A minibinder for a cyanobacterial addiction module antitoxin

The binder covers a patch of the Cyanobacteriota addiction module antitoxin where tyrosine and leucine side chains sit on strands, bordered by loops carrying aliphatic and acidic residues. All structures and outcomes here are computed from predicted interfaces rather than measured.

Target sequence: MQNDSFLIKIDLTPEYQRNLKSLAKKYRKIRSDTQSFITELQKVHLLGDRLTGFDEDVYIYKARVKNSNIQKGKSAGYRVIYLLESETSILLLTIYSKSEQEDITDHDINSILDEFYKDE

Starting binder: SREAFERAVRRVRLRLLVHRRGHGPDSDFDDFSRDQAGNPSLEPEIRAFFAEMERILIEYAGSPDLPDILEAALRAFIRAMQ

Co-folded model of the target and the binder:
């Protein structure tokens, strides 16, 4: 049996939401830019590259998302870090603009995870 | 235990998803299954399941049917452990 309508659940961390709000002040089209990316993830298209600094059972990816507010490709746009939490759930950990921030570190990612799962 | 069973299922489901999307080599799944089949901390039924997974991975290496066969084995394991 084939389920063509199956969609994975997408959750957002507080870190992702704060950064999205901050970037939206500067880049008014960020929500539409990231919506295309979110739609592809919901089809279980694992975009981006897996980060290797984590346990073998932990699947964290870094994806490049085009910033339509500037006339540059994906290499200069947004970075989205996400966790494949389960076969039915993805957690967006953070978003940042490459032009405004150096790449996120493993320590930063662990901090986001610790804070999000702290109350579990 | 129930927790060990649920963890094993979750670990296999994630690897199967990643494998179906081309993000993991067959050897990683095979190495994982072999390691778990020999893990003395796991209950015998769970080790036997991973031995079955390893057998499937070896027998059907390179087959386009491999992901479906692995999923069928997982579903059978879940039913047996209910």
């Amino acid at each position: 049996m084939q389920n063509d309508s199956f969609l994975i659940k997408i959750d957002l961390t507080p870190e992702y939401q704060r950064n999205l709000k901050s970037l939206a002040k500067k880049y008014r089209k960020i929500r539409s830019d990231t919506q295309s990316f979110i739609t592809e993830l919901q089809k279980v298209h694992l975009l981006g590259d897996r980060l290797t600094g984590f346990d073998e059972d932990v699947y964290i990816y870094k994806a490049r998302v085009k910033n339509s507010n500037i006339q540059k490709g994906k290499s200069a746009g947004y970075r989205v870090i996400y966790l494949l939490e389960s076969e039915t759930s993805i957690l967006l950990l953070t978003i940042y603009s490459k032009s405004e921030q150096e790449d996120i570190t493993d320590h930063d990612i662990n901090s986001i995870l610790d804070e999000f799962y702290k109350d579990e | 235990s129930r927790e060990a069973f649920e963890r094993a299922v979750r670990r296999v489901r994630l690897r199967l998803l990643v494998h179906r999307r081309g993000h993991g080599p067959d050897s990683d799944f095979d190495d994982f299954s072999r390691d778990q089949a020999g893990n003395p901390s796991l209950e015998p039924e769970i080790r036997a399941f991973f031995a079955e997974m390893e057998r499937i991975l070896i027998e059907y290496a390179g087959s386009p049917d491999l992901p479906d066969i692995l999923e069928a084995a997982l579903r059978a394991f879940i039913r047996a452990m209910q």

The binder's first helix lays Leu14, Leu17 and Val18 on this patch, while its Arg11, Arg13 and Arg15 pair with acidic residues. Binder Arg21 and His23 meet the loop around target Leu46. Each mutant is compared with the working design, the best so far.

1. Grafting p.His23Phe onto the starting binder is predicted to loosen its grip greatly. His23, in a binder loop, rests against target Leu46, whereas the mutant has no reliable placement. Phenylalanine keeps a ring but lacks nitrogen, so polarity may matter here. His23 stays.

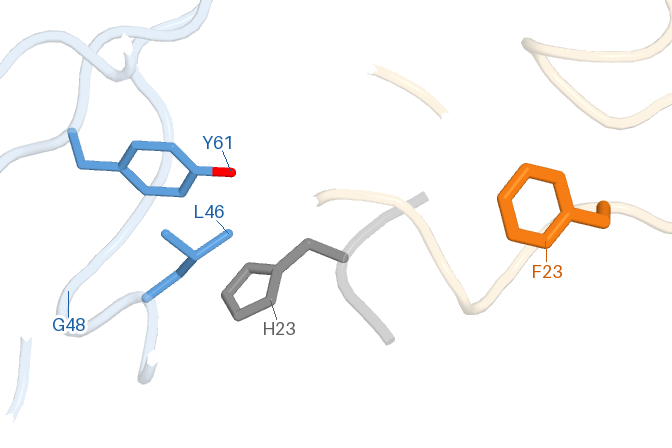
The p.His23Phe edit overlaid on the earlier pose, with the old side chain gray, the new one orange, and target Leu46, Gly48 and Tyr61 blue. Dashes in these pictures mark polar contacts in a single prediction; some don't hold up in repeat predictions, and the text doesn't count them.

2. Modeling suggests that p.Leu14Ile weakens binding relative to the working design. Leucine nestles against target Tyr59, Leu84 and Ser86; with isoleucine, the docking is uncertain. Branching nearer the backbone may fit these strands poorly, and Leu14 remains.

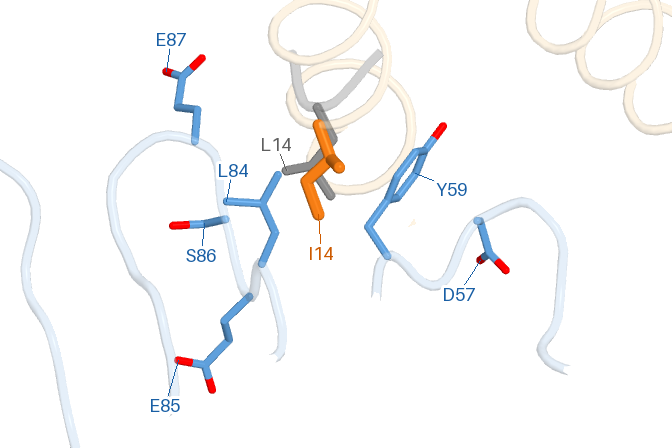
The p.Leu14Ile edit beside target Tyr59, Leu84 and Ser86.

3. If the binder acquires p.Arg21Asn, the complex is expected to be more stable. In helix 1, arginine touches target Val44 and Leu46 and hydrogen-bonds to the Val44 backbone. Asparagine gives up the Val44 packing but bonds to the backbone of both residues, suggesting that a short amide matches this loop. The edit is carried forward.

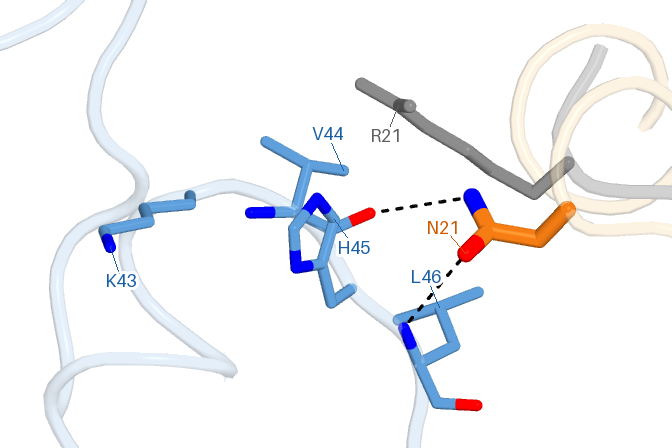
The p.Arg21Asn edit with target Val44, His45 and Leu46.

4. The binder bearing p.Arg11Lys is predicted to stick far worse than the working design. Arginine forms salt bridges with target Glu56 and Asp57, but the lysine mutant cannot be placed with confidence. Charge alone apparently does not replace the broad guanidinium group, and Arg11 stays.

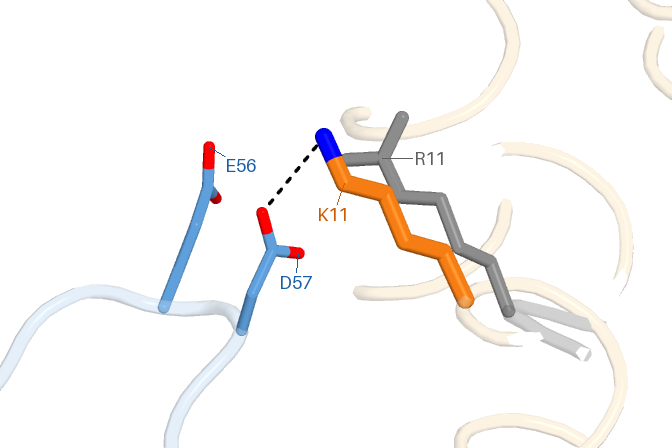
The p.Arg11Lys edit near target Glu56 and Asp57.

5. Adding p.His23Trp to the working design loosens its predicted grip. Histidine now hydrogen-bonds to the backbone of target Leu46 and lies against Leu46 and Tyr61. Tryptophan does the same, so the contacts do not explain the decline. Histidine is retained.

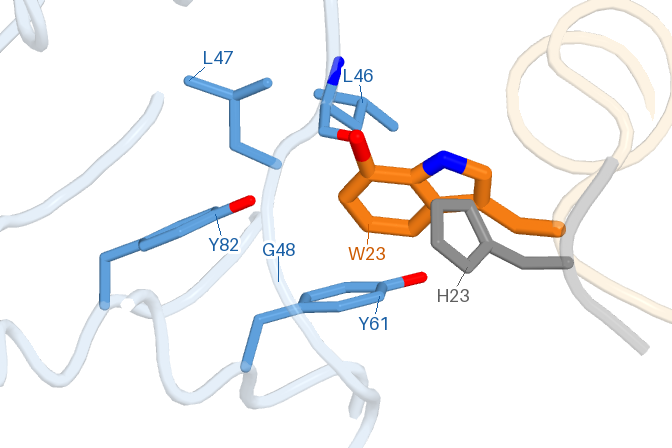
The p.His23Trp edit with target Leu46, Gly48 and Tyr61.

6. Modeling indicates that p.Leu17Arg weakens binding sharply. Leucine lies against target Val44, Leu84 and Glu87, and no dependable arrangement emerges with arginine. A charge among the nonpolar neighbors probably costs more than the glutamate could repay. The edit is dropped.

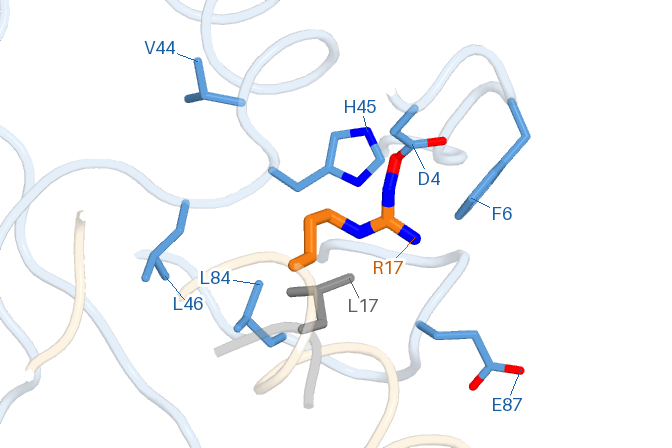
The p.Leu17Arg edit amid target Val44, Leu84 and Glu87.

7. With p.Arg11Asp, the complex is expected to be much less stable. This position loses its salt bridges to target Glu56 and Asp57. Binder Arg7 and Arg15 also let go of Asp57, and Arg15 loses its bond to the Glu56 backbone. Repulsion plausibly unsettles the whole acidic loop, so Arg11 remains.

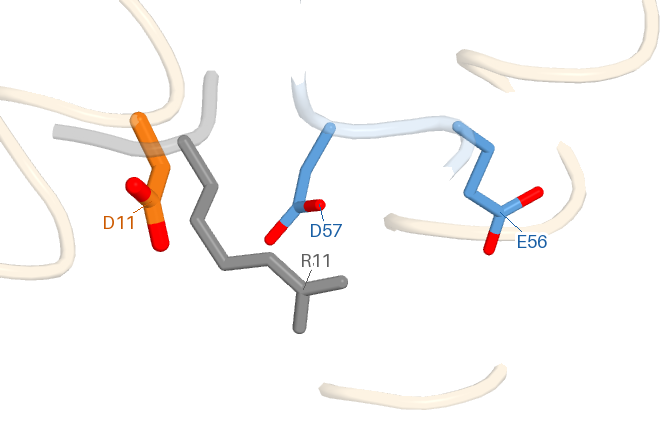
The p.Arg11Asp edit beside target Glu56 and Asp57.

8. The binder bearing p.Gly24Met is predicted to hold on better than the working design. Glycine in this binder loop makes no lasting contact, while methionine reaches target Tyr59. Binder Arg15 also gains a salt bridge to target Glu56. Covering the aromatic ring with a flexible nonpolar chain likely helps, and Met24 is adopted.

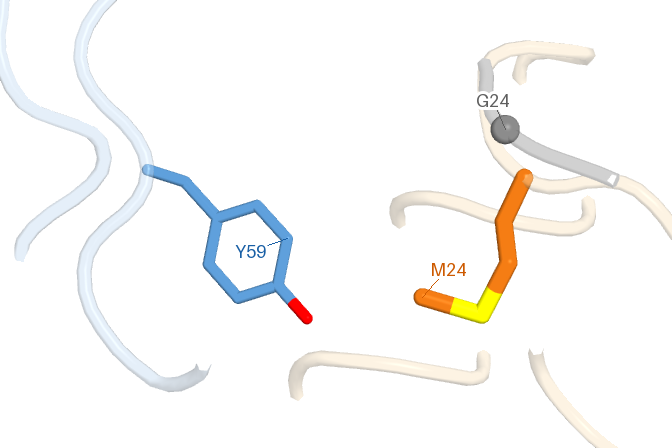
The p.Gly24Met edit next to target Tyr59.

9. Grafting on p.Leu14Lys greatly loosens the computed grip. Leucine's seat on target Tyr59, Leu84 and Ser86 gives way to an unresolved binding mode, perhaps because burying a charge there is costly. Leu14 is kept.

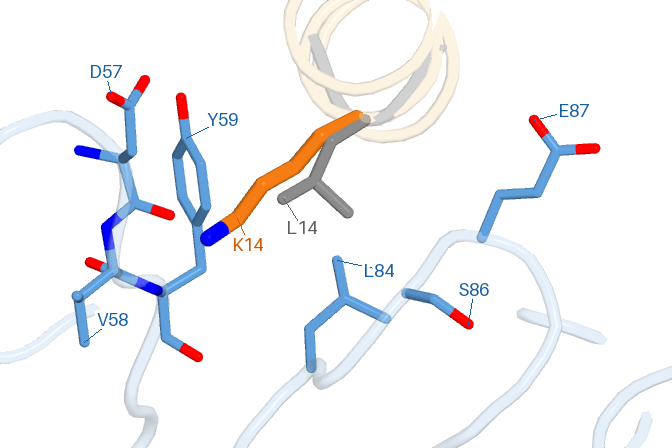
The p.Leu14Lys edit overlaid on the earlier pose, with target Tyr59, Leu84 and Ser86.

10. The modeled complex suggests that p.Arg15Lys weakens binding. Lysine keeps the salt bridge to target Asp57 and adds a hydrogen bond to Tyr59, but loses arginine's hold on the side chain and backbone of Glu56. Target Asp57 also loses its bridge to binder Arg7 and its packing with Arg11. Arg15 seems better able to span this loop, and stays.

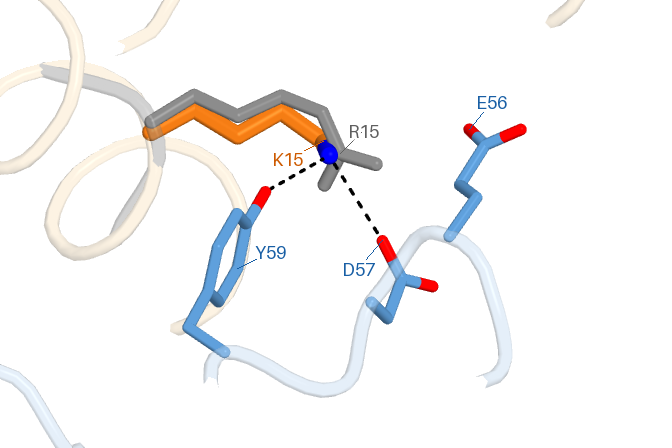
The p.Arg15Lys edit with target Glu56, Asp57 and Tyr59.

11. If the binder acquires p.Arg11Gly, p.Leu17Phe and p.Val18Leu together, the complex is predicted to be less stable. Glycine forfeits the salt bridges to target Glu56 and Asp57, only grazing the latter, while phenylalanine additionally reaches target Ile8 and leucine reaches Leu84. Elsewhere, binder Asn21, His23 and Phe32 gain contacts, but Arg7, Arg13 and Arg15 lose salt bridges. Lost charge pairing may outweigh the added packing, though the edits' shares cannot be separated here. None is kept.

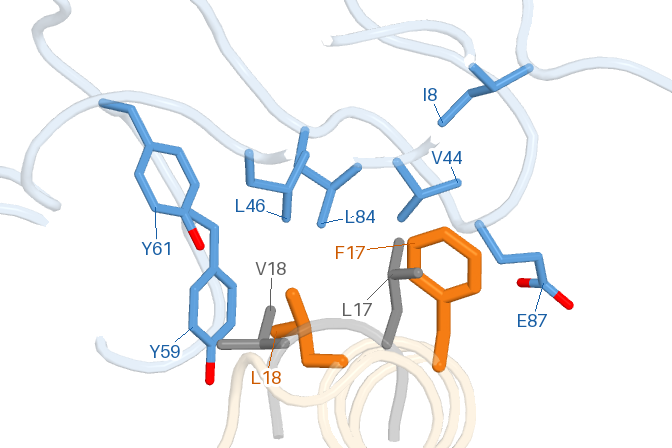
The p.Leu17Phe and p.Val18Leu edits with target Ile8, Val44, Tyr59 and Leu84.

12. The binder bearing p.Met24Leu is predicted to stick about as well as the working design. Leucine does not sustain methionine's contact with target Tyr59, so that contact alone seems not to explain the earlier gain. Replacing glycine may itself steady the binder loop. Met24 remains.

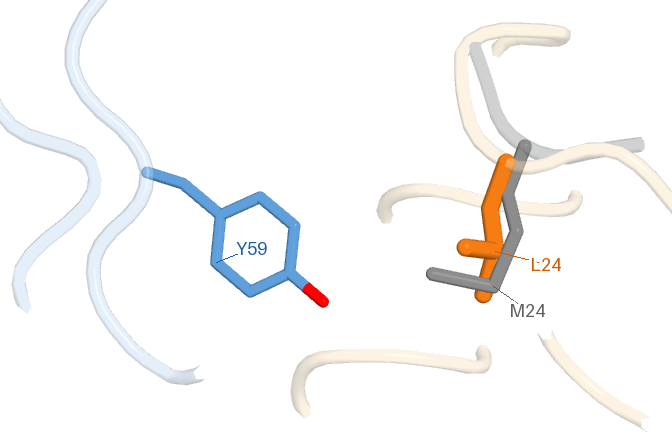
The p.Met24Leu edit near target Tyr59.

13. Grafting on p.Val18Leu alone leaves the predicted grip essentially unchanged. Leucine keeps valine's contact with target Tyr59 and adds Leu84, while binder Asn21 and His23 gain contacts with target Val44. However, binder Asn21 loses its backbone hydrogen bonds and Arg15 its bridge to target Glu56. Gains and losses may cancel, and Val18 stays.

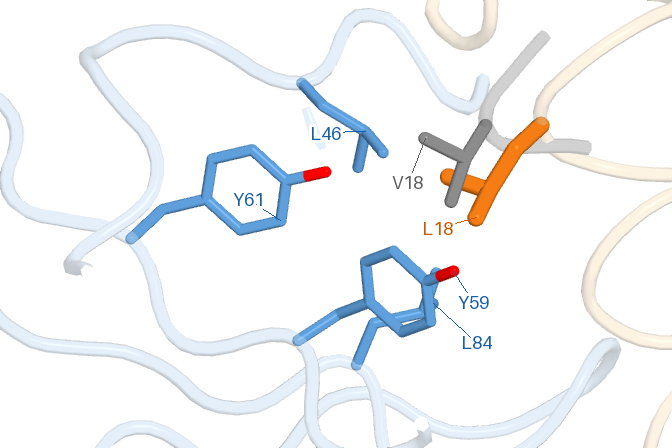
The p.Val18Leu edit among target Leu46, Tyr59, Tyr61 and Leu84.

14. The modeled complex suggests that p.Leu17Val tightens binding. Valine still meets target Leu84 and Glu87 but no longer reaches Val44. A smaller side chain might let the helix settle more comfortably, although no new contact accounts for the gain. Val17 joins the working design.

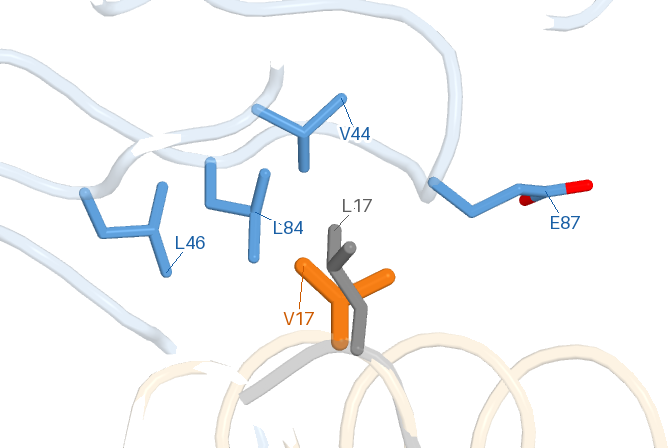
The p.Leu17Val edit beside target Val44, Leu84 and Glu87.

15. With p.Val18Met, the complex is expected to be far less stable. Valine sits against target Tyr59, whereas the methionine mutant finds no convincing position. The longer chain may exceed the space available, and the edit is dropped.

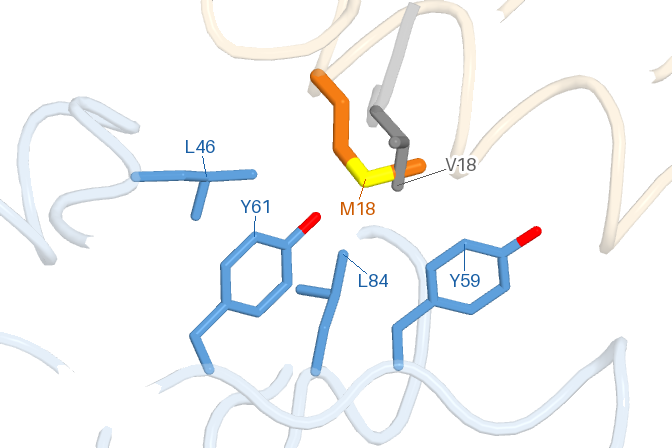
The p.Val18Met edit with target Leu46, Tyr59 and Leu84.

16. The binder bearing p.Leu14Ser is predicted to hold on much worse than the working design. Its placement is uncertain, and small, polar serine presumably cannot cover target Tyr59, Leu84 and Ser86 as leucine does. Leu14 stays.

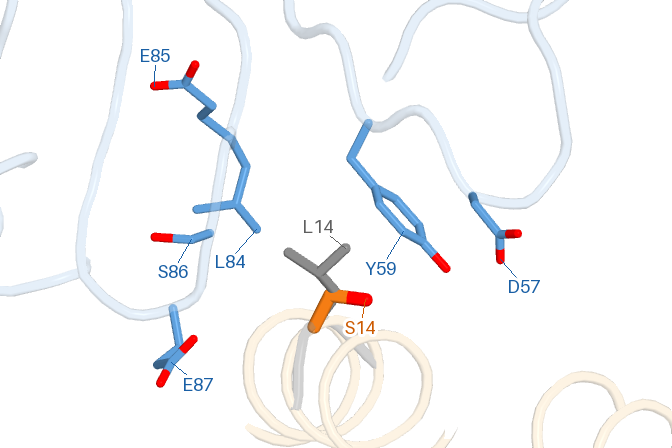
The p.Leu14Ser edit superposed on the earlier pose, near target Tyr59, Leu84 and Ser86.

17. Adding p.Val18Phe severely loosens the computed grip. Valine's contact with target Tyr59 is replaced by no trustworthy fit. As with methionine, crowding is a plausible cause, with leucine perhaps near the size limit. Val18 remains.

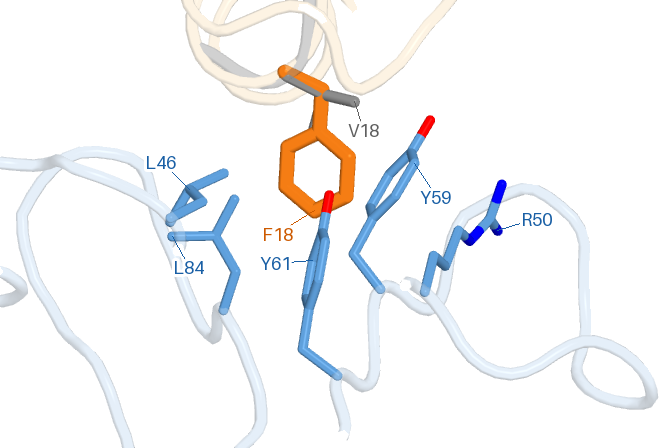
The p.Val18Phe edit overlaid on the earlier pose, with target Leu46, Tyr59 and Tyr61.

18. The modeled complex suggests that p.Asp26Ala, p.Asp30Ala and p.Asp35Arg together tighten binding. None of these aspartates in binder helix 2 contacts the target consistently, nor do the alanines, but Arg35 forms a salt bridge with target Glu56. Both that bridge and reduced repulsion from the acidic surface could contribute; no edit is tested alone. All three are carried forward.

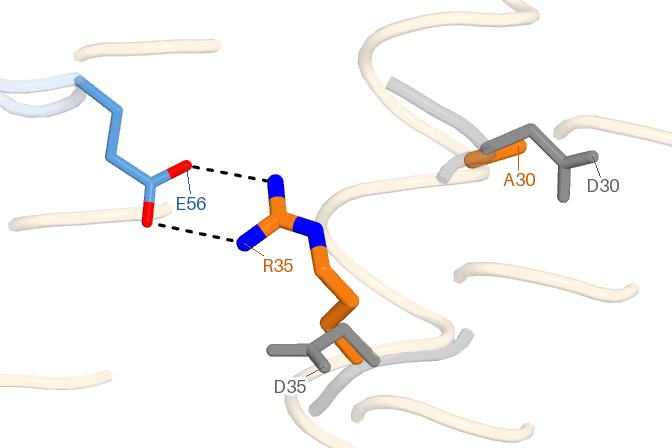
The p.Asp35Arg and p.Asp30Ala edits with target Glu56.

19. If the binder acquires p.Arg11His, p.Leu14Thr and p.Asn21Phe, the complex is predicted to be far less stable. The replaced residues engage the target's acidic loop, its strands and the backbone of its Val44 and Leu46, respectively. The mutant cannot be positioned reliably, and any of the edits could be responsible. The working design stands.

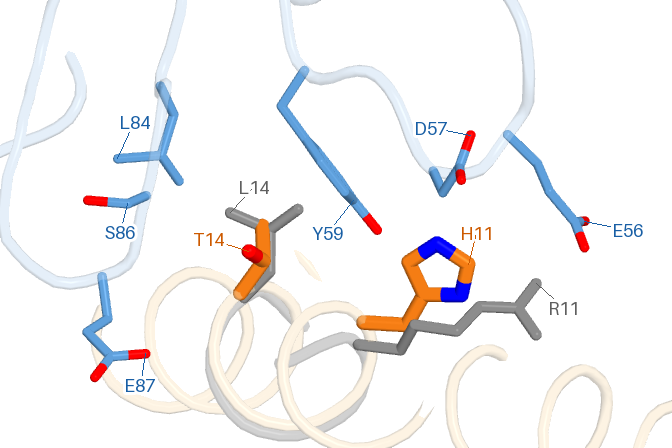
The p.Leu14Thr and p.Arg11His edits with target Glu56, Asp57, Tyr59 and Leu84.

The best design overall is mutant 18, carrying p.Leu17Val, p.Arg21Asn, p.Gly24Met, p.Asp26Ala, p.Asp30Ala and p.Asp35Arg. Its interface is modeled with confidence, and its predicted binding is far better than that of the start.

Final binder: SREAFERAVRRVRLRLVVHRNGHMPASDFADFSRRQAGNPSLEPEIRAFFAEMERILIEYAGSPDLPDILEAALRAFIRAMQ

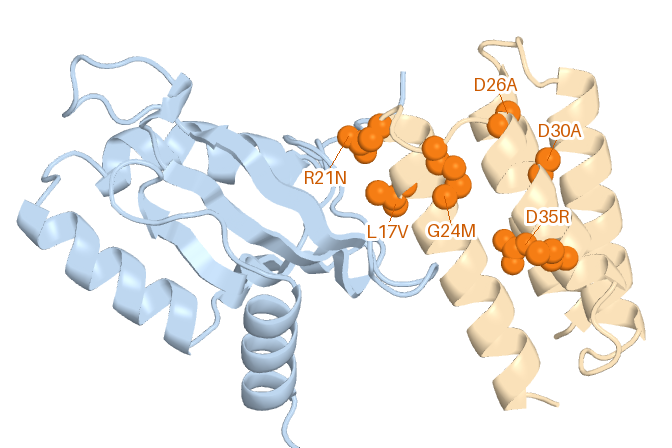
The final complex, with the target pale blue, the binder pale orange and side chains that differ from the start as orange spheres.

Against this target, the predictions favor a closely fitted nonpolar center on the strands: leucine at binder position 14, valine at 17, and valine or leucine at 18. They favor arginine over lysine at binder positions 11 and 15, facing target Glu56 and Asp57. Binder Arg7 and Arg35 join that network, alongside a less acidic second helix, and Arg13 pairs with target Glu87. The backbone around target Leu46 is best served by hydrogen bonds from binder Asn21 and His23, and methionine or leucine is preferred to glycine at binder position 24.

In the binder, the predictions disfavor isoleucine, serine or lysine at 14, arginine at 17, methionine or phenylalanine at 18, an acid at 11, and phenylalanine or tryptophan at 23.